# A minibinder against fission yeast thioredoxin-1

The target was thioredoxin-1 from Schizosaccharomyces pombe, a small protein that reduces disulfides in other proteins.

Target sequence: VKQVSDSSEFKSIVCQDKLVVVDFFATWCGPCKAIAPKFEQFSNTYSDATFIKVDVDQLSEIAAEAGVHAMPSFFLYKNGEKIEEIVGANPAKLEASIKANL

Starting minibinder, 81 residues: SNMSPKEIKERMVKALEEIDNSKDIEEKKRIIEEALIILGELGNDIYEKFASFFFKAVNGKYDSLKDLIDDFEEAADEYFQ

Computed backbone of the complex, before any changes:
Amino acid sequence: VKQVSDSSEFKSIVCQDKLVVVDFFATWCGPCKAIAPKFEQFSNTYSDATFIKVDVDQLSEIAAEAGVHAMPSFFLYKNGEKIEEIVGANPAKLEASIKANL
Amino acid sequence: SNMSPKEIKERMVKALEEIDNSKDIEEKKRIIEEALIILGELGNDIYEKFASFFFKAVNGKYDSLKDLIDDFEEAADEYFQ
Repeated sequence: VKQVSDSSEFKSIVCQDKLVVVDFFATWCGPCKAIAPKFEQFSNTYSDATFIKVDVDQLSEIAAEAGVHAMPSFFLYKNGEKIEEIVGANPAKLEASIKANL
Repeated sequence: SNMSPKEIKERMVKALEEIDNSKDIEEKKRIIEEALIILGELGNDIYEKFASFFFKAVNGKYDSLKDLIDDFEEAADEYFQ
């Protein structure tokens, strides 16, 4: 799973006409670390979607503009629009949302 | 854990107070990590509802400590009936 390094790259990726799943995380956030292996597994299972991650401390303006209020947050995008939000380390809910939006 | 709902609520309020009083971002992060662990043990729905209060506290995204705690306690009344 690619970690995005700047705002321009993030905006370019989420504007794709395919599902983009974004993991907003912080390095000091325990629940974020706990779900990270499952997010990686989903990226391999659902290869028709693009999976990226954003360190909210490195890209704080992007996290704020996206509406991140807690970590981890998983935002689903299509064509530059956020279509779903999953807040917290809930892999079952995240997987269901990915499948519903492929 | 063995804590009652009231004890959990009081501990969470104390954590918000301690974050607000700290001048050290690393201390704030240590306090929030402990709070997030407790919330995670209570369940996904609880984490989703309450974690944002602690991220607001760490990031300074609140007008006053009183307002932050009042908002937390209003939401907590729905859970800790």

The site was built mostly from loops. It took in the target's Trp28 to Pro31 segment with nearby Asp57, the loop from Val68 to Pro72, and an edge running from Val87 to Lys93. The binder faced it with helices 2 and 3.

All structures and binding changes here came from computation, and none was measured. Each trial made one substitution in the parent, meaning the best design up to that point.

## The central contacts of helices 2 and 3

In trial 1, predicted affinity after Ala51→Leu stood below that of the parent. Ala51, on helix 3, had only grazed the target's Ala70, and the leucine variant could not be placed reliably. There may have been too little room for a larger side chain.

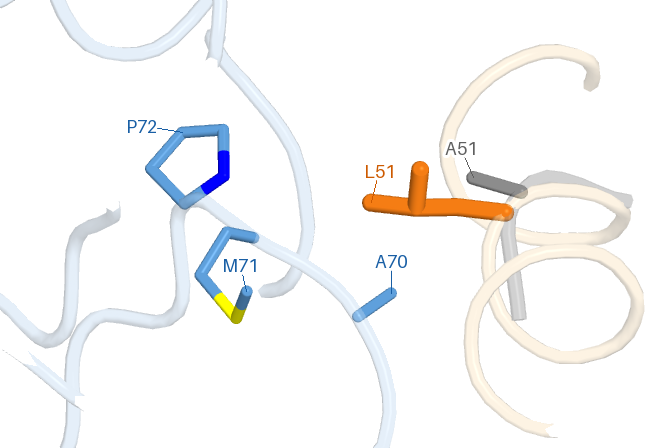
Ala51→Leu laid onto the parent's pose near target Ala70, Met71 and Pro72, with the old side chain gray, the new one orange and target residues blue. Only one of the repeated predictions is pictured each time, with dashes for its possible hydrogen bonds; the text goes by what most predictions agree on, which may be fewer bonds.

With Phe55→Tyr in trial 2, the complex was expected to be less stable. Phe55, a turn further along helix 3, had rested against the target's Trp28, Ala70 and Met71. The variant gave no trustworthy structure, but an added hydroxyl could be costly in such nonpolar surroundings.

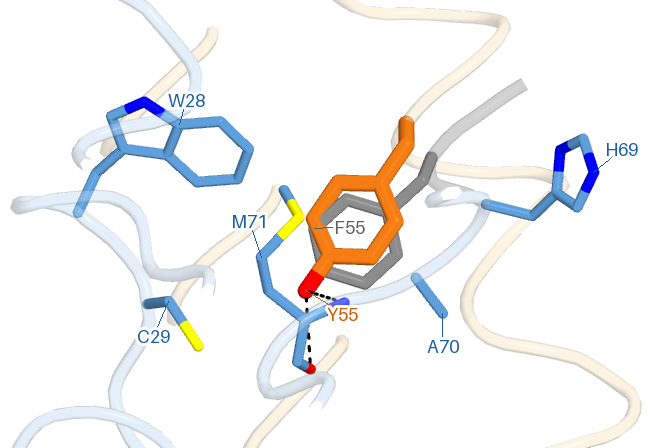
Phe55→Tyr with target Trp28, Ala70 and Met71.

Ile32→Tyr, in trial 3, produced looser predicted binding than the parent. Ile32 had reached from helix 2 to the target's Trp28. The variant's placement was uncertain, so crowding of that indole by the larger ring was only a plausible explanation.

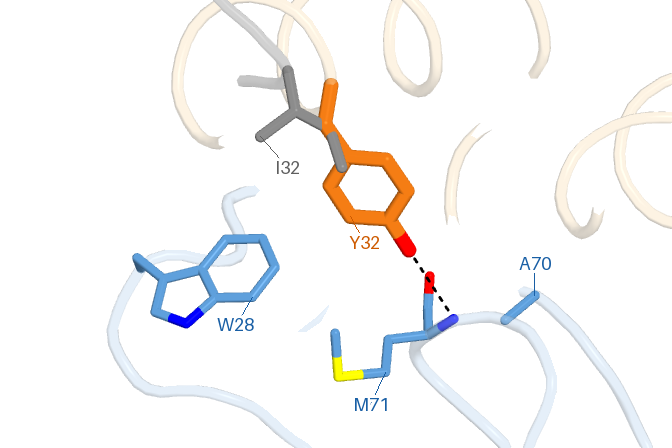
Ile32→Tyr with target Trp28, Ala70 and Met71.

The Asn59→Tyr variant of trial 4 was predicted to bind more tightly than the parent. Asn59, on helix 3, had made no lasting contact with the target. Tyrosine lay against the target's Trp28 and Asp57 and hydrogen-bonded to the latter, while the binder's Val58 also met Trp28. The longer side chain apparently bridged a gap, offering both a ring for packing and a polar tip. Tyr59 was carried forward.

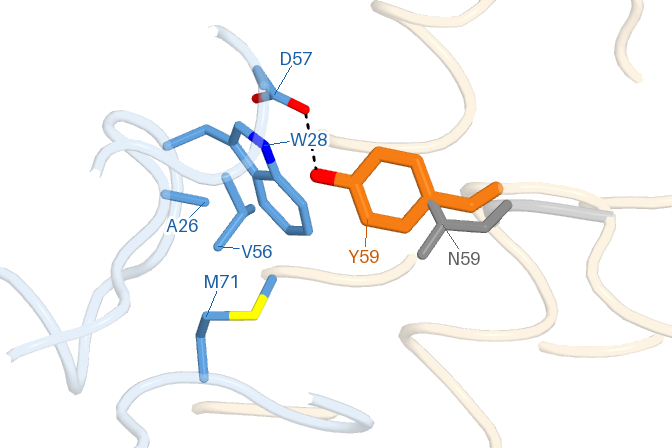
Asn59→Tyr with target Trp28, Val56 and Asp57.

## Helix 3 along the Met71 loop

Computed affinity after Ala51→Met, in trial 5, fell far below that of the new parent. No dependable arrangement emerged to show what replaced alanine's light touch on the target's Ala70. As with leucine, bulk probably kept the helix from seating against the loop.

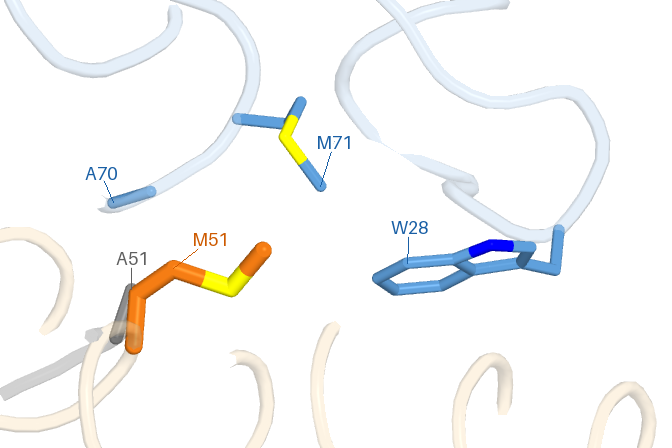
Ala51→Met with target Trp28, Ala70 and Met71.

Once the binder acquired Phe55→Asn in trial 6, the modelled complex was much less stable. Its geometry was unresolved, but a short polar amide seemed a poor replacement for a ring that had spanned the target's Trp28, Ala70 and Met71.

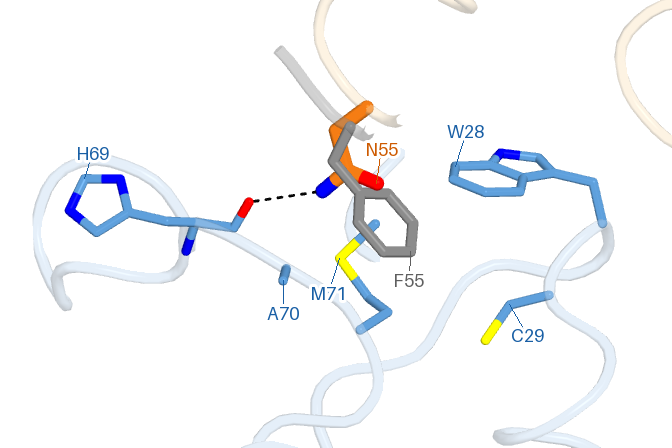
Phe55→Asn with target Trp28, Ala70 and Met71.

Phe55→Gly in trial 7 gave far looser predicted binding. Again the binder could not be positioned with confidence. Glycine removed the whole side chain that had covered those three target residues, and its flexibility may also have weakened helix 3.

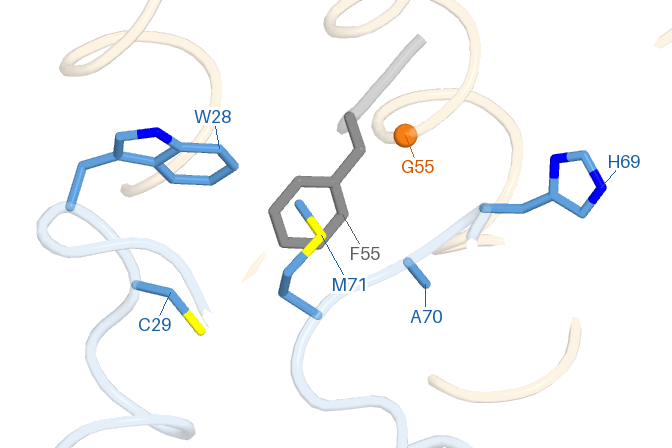
Phe55→Gly with target Trp28, His69, Ala70 and Met71.

In trial 8, the Tyr47→His variant was predicted to bind much less tightly than the parent. Tyr47, early in helix 3, had contacted the target's Pro31 and Gly88 and hydrogen-bonded to the backbone of Met71. No reliable pose was found, but the shorter histidine probably could not provide both the packing and that bond.

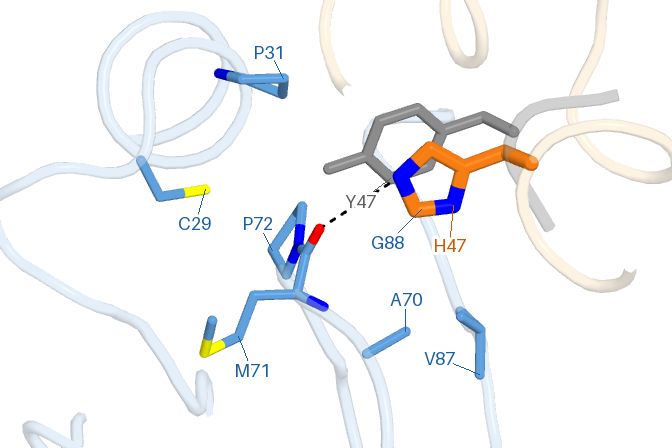
Tyr47→His with target Pro31, Met71 and Gly88.

## The edge around Val87 and Lys93

Predicted affinity after Glu48→Val, in trial 9, stood below the parent's. Glu48, on helix 3, had leaned on the target's Val87 and formed a salt bridge with Lys93, whereas valine only brushed Val87 and Gly88. Elsewhere, the binder's Asn44 moved from target Asn90 to Gly88, Ser52 lost target His69, and Val58 lost target Trp28. The binder's Glu33 gained contact with Trp28 and a salt bridge to the target's Lys33, apparently too little to compensate.

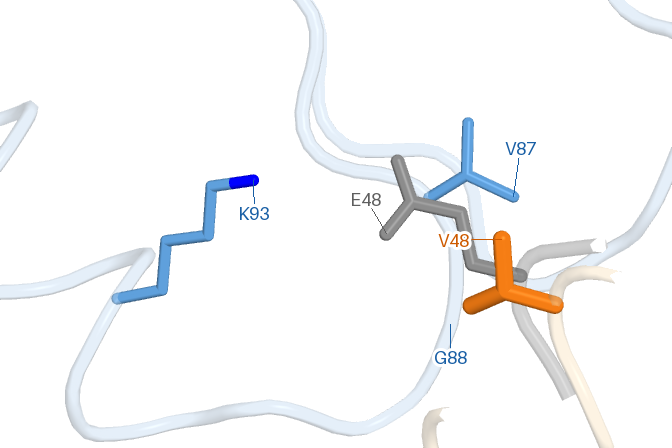
Glu48→Val with target Val87, Gly88 and Lys93.

## Helix 2 and the Trp28 segment

With Leu36→Val in trial 10, the complex was expected to lose stability. Leu36, on helix 2, had lightly touched the target's Trp28 and Pro31. Valine settled against Pro31 alone, while the binder's Glu48 and Val58 lost their packing against target Val87 and Trp28, respectively. The shorter, β-branched residue may have altered how the binder sat.

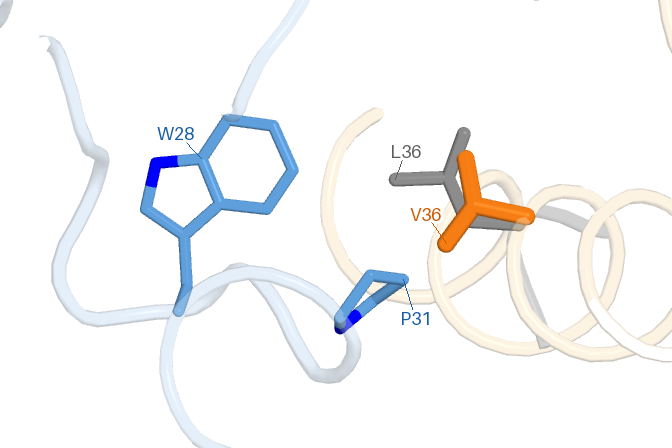
Leu36→Val with target Trp28 and Pro31.

Lys29→Phe, in trial 11, produced much looser computed binding. The binder's lysine had lain along the target's Trp28 and paired its charge with Asp57. The variant had no convincing pose, but phenylalanine could not form that salt bridge, which probably contributed to the loss.

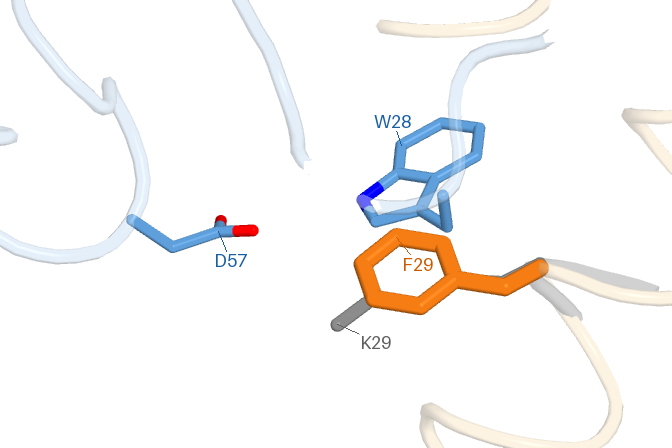
Lys29→Phe laid onto the parent's pose, with target Trp28 and Asp57.

The Glu33→Leu variant of trial 12 was predicted to bind far less tightly than the parent. Glu33 had only skimmed the target's Trp28 and Gly30, and the variant could not be placed securely. Those faint contacts did not explain so large a drop.

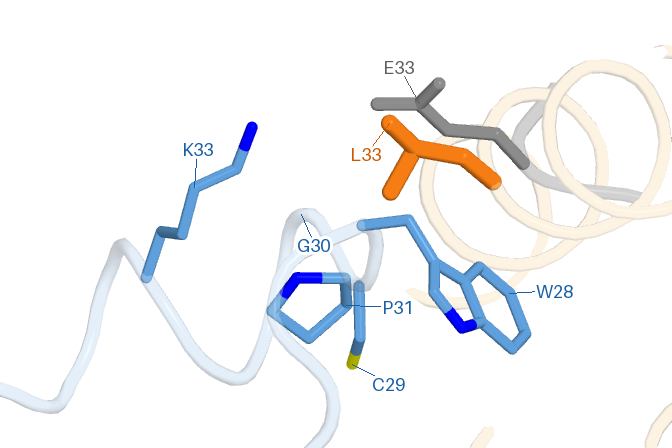
Glu33→Leu laid onto the parent's pose, with target Trp28, Gly30 and Lys33.

In trial 13, predicted affinity after Glu33→Asn stood far above that of the parent. Where glutamate had made glancing contact, asparagine hydrogen-bonded to the target's backbone at Trp28 and Gly30. A short neutral amide can both donate and accept hydrogen bonds, which likely suited this exposed backbone in a way leucine could not. Asn33 joined Tyr59 in the parent.

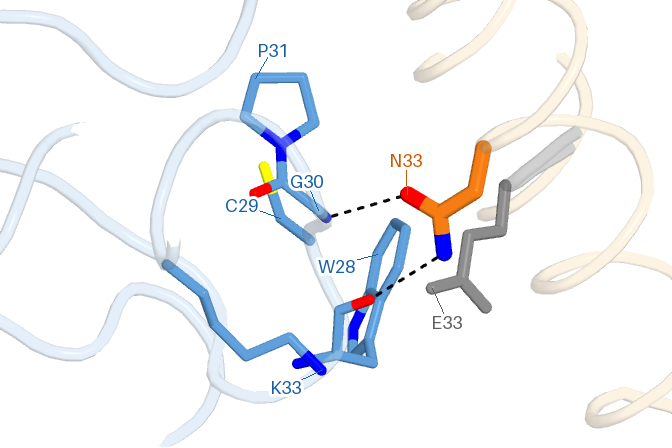
Glu33→Asn with target Trp28, Cys29 and Gly30.

When the binder acquired Ile32→Ala in trial 14, the modelled complex became more stable. Alanine still contacted the target's Trp28, and the binder's Asn33 and Leu36 now packed there too, although Phe55 no longer did. The binder's Lys29 also regained its salt bridge to target Asp57, missing in the immediate parent. A smaller side chain may have let helix 2 settle closer, consistent with the loss on adding tyrosine here. Ala32 was kept.

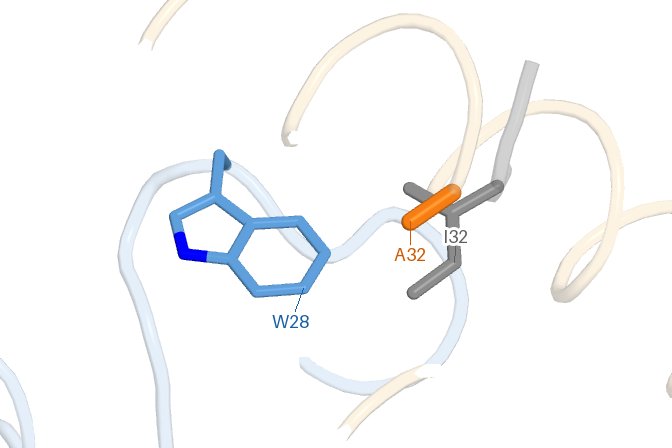
Ile32→Ala with target Trp28.

Asn33→His, in trial 15, gave far looser predicted binding than this parent. Histidine retained the hydrogen bonds to the target's Trp28 and Gly30 backbone but lacked asparagine's packing against Trp28 and Cys29, and the binder's Tyr47 lost target Pro72. The bonds alone therefore seemed insufficient, and the ring may have spoiled a close fit.

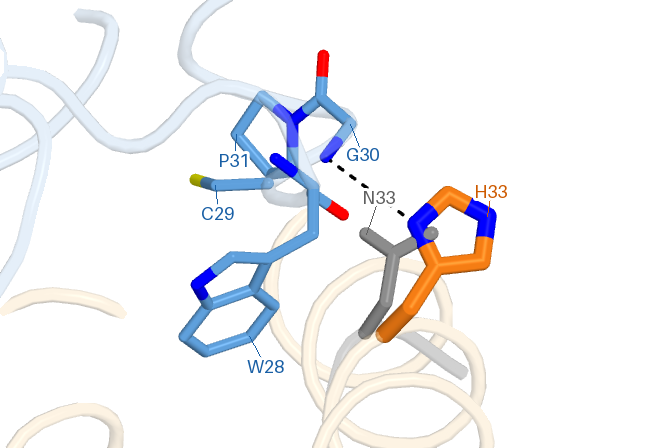
Asn33→His with target Trp28, Cys29, Gly30 and Pro31.

## The helix 3 face opposite Ala70 and Pro72

The Ala51→Ser variant of trial 16 was predicted to bind about as tightly as the parent. Serine kept alanine's marginal contact with the target's Ala70 and also grazed Val87, while the binder's Tyr47 gained packing against target Met71. Set beside leucine and methionine, this suggested that small size mattered most here. The parent retained alanine.

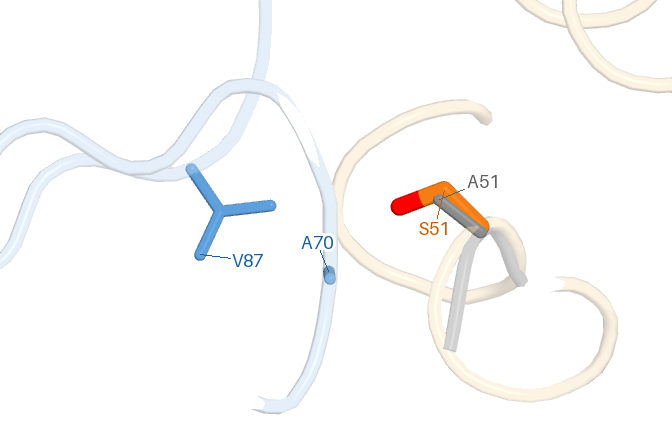
Ala51→Ser with target Ala70 and Val87.

Computed affinity after Phe55→His, in trial 17, stood roughly level with the parent's. Phenylalanine had covered the target's Val68, His69, Ala70 and Met71. Histidine held all but Val68, and the binder's Asn44 gained a hydrogen bond to target Asn90. A compact aromatic ring seemed sufficient, although tyrosine, asparagine and glycine had been tried in earlier parents. Phe55 stayed.

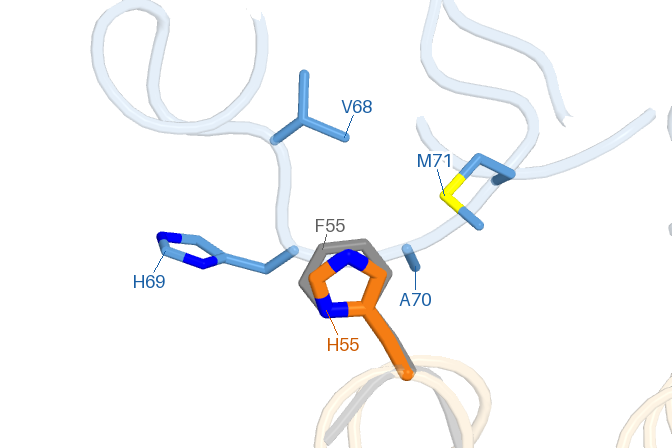
Phe55→His with target Val68, His69, Ala70 and Met71.

With Tyr47→Val in trial 18, the complex was expected to be far less stable. Valine kept contact with the target's Pro31 but lost Pro72, Gly88 and the hydrogen bond to the Met71 backbone. Together with the histidine result at this position, that pointed to a need for tyrosine's full reach.

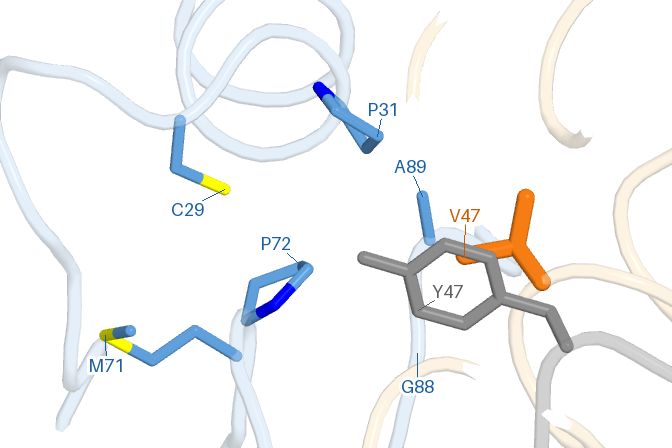
Tyr47→Val with target Pro31, Met71, Pro72 and Gly88.

## The interface as a whole

The best design came from trial 14 and carried Ile32→Ala, Glu33→Asn and Asn59→Tyr. It ranked far above the start in predicted binding, and its interface was modelled with confidence.

Final sequence: SNMSPKEIKERMVKALEEIDNSKDIEEKKRIANEALIILGELGNDIYEKFASFFFKAVYGKYDSLKDLIDDFEEAADEYFQ

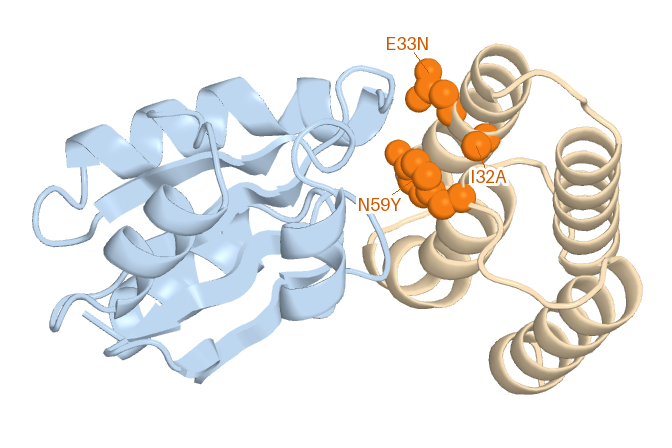
The final complex, with the target pale blue, the binder pale orange and the side chains that differ from the start as orange spheres.

The predictions favored a binder that surrounded the target's Trp28 while satisfying the polar groups beside it. On helix 2, that meant lysine at 29 to pair with target Asp57, a small residue at 32, asparagine at 33 to fit against the target's backbone, and leucine rather than valine at 36. On helix 3, they favored tyrosine at 47 to reach the target's Met71 backbone, glutamate at 48 opposite target Lys93, alanine or serine at 51, phenylalanine or histidine at 55, and tyrosine at 59 to pack against and hydrogen-bond with target Trp28 and Asp57. They disfavored bulk at 32 or 51, hydrophobic replacements for the charges at 29 and 48, leucine or histidine at 33, a shorter side chain at 47, and either removing the ring at 55 or adding a hydroxyl to it.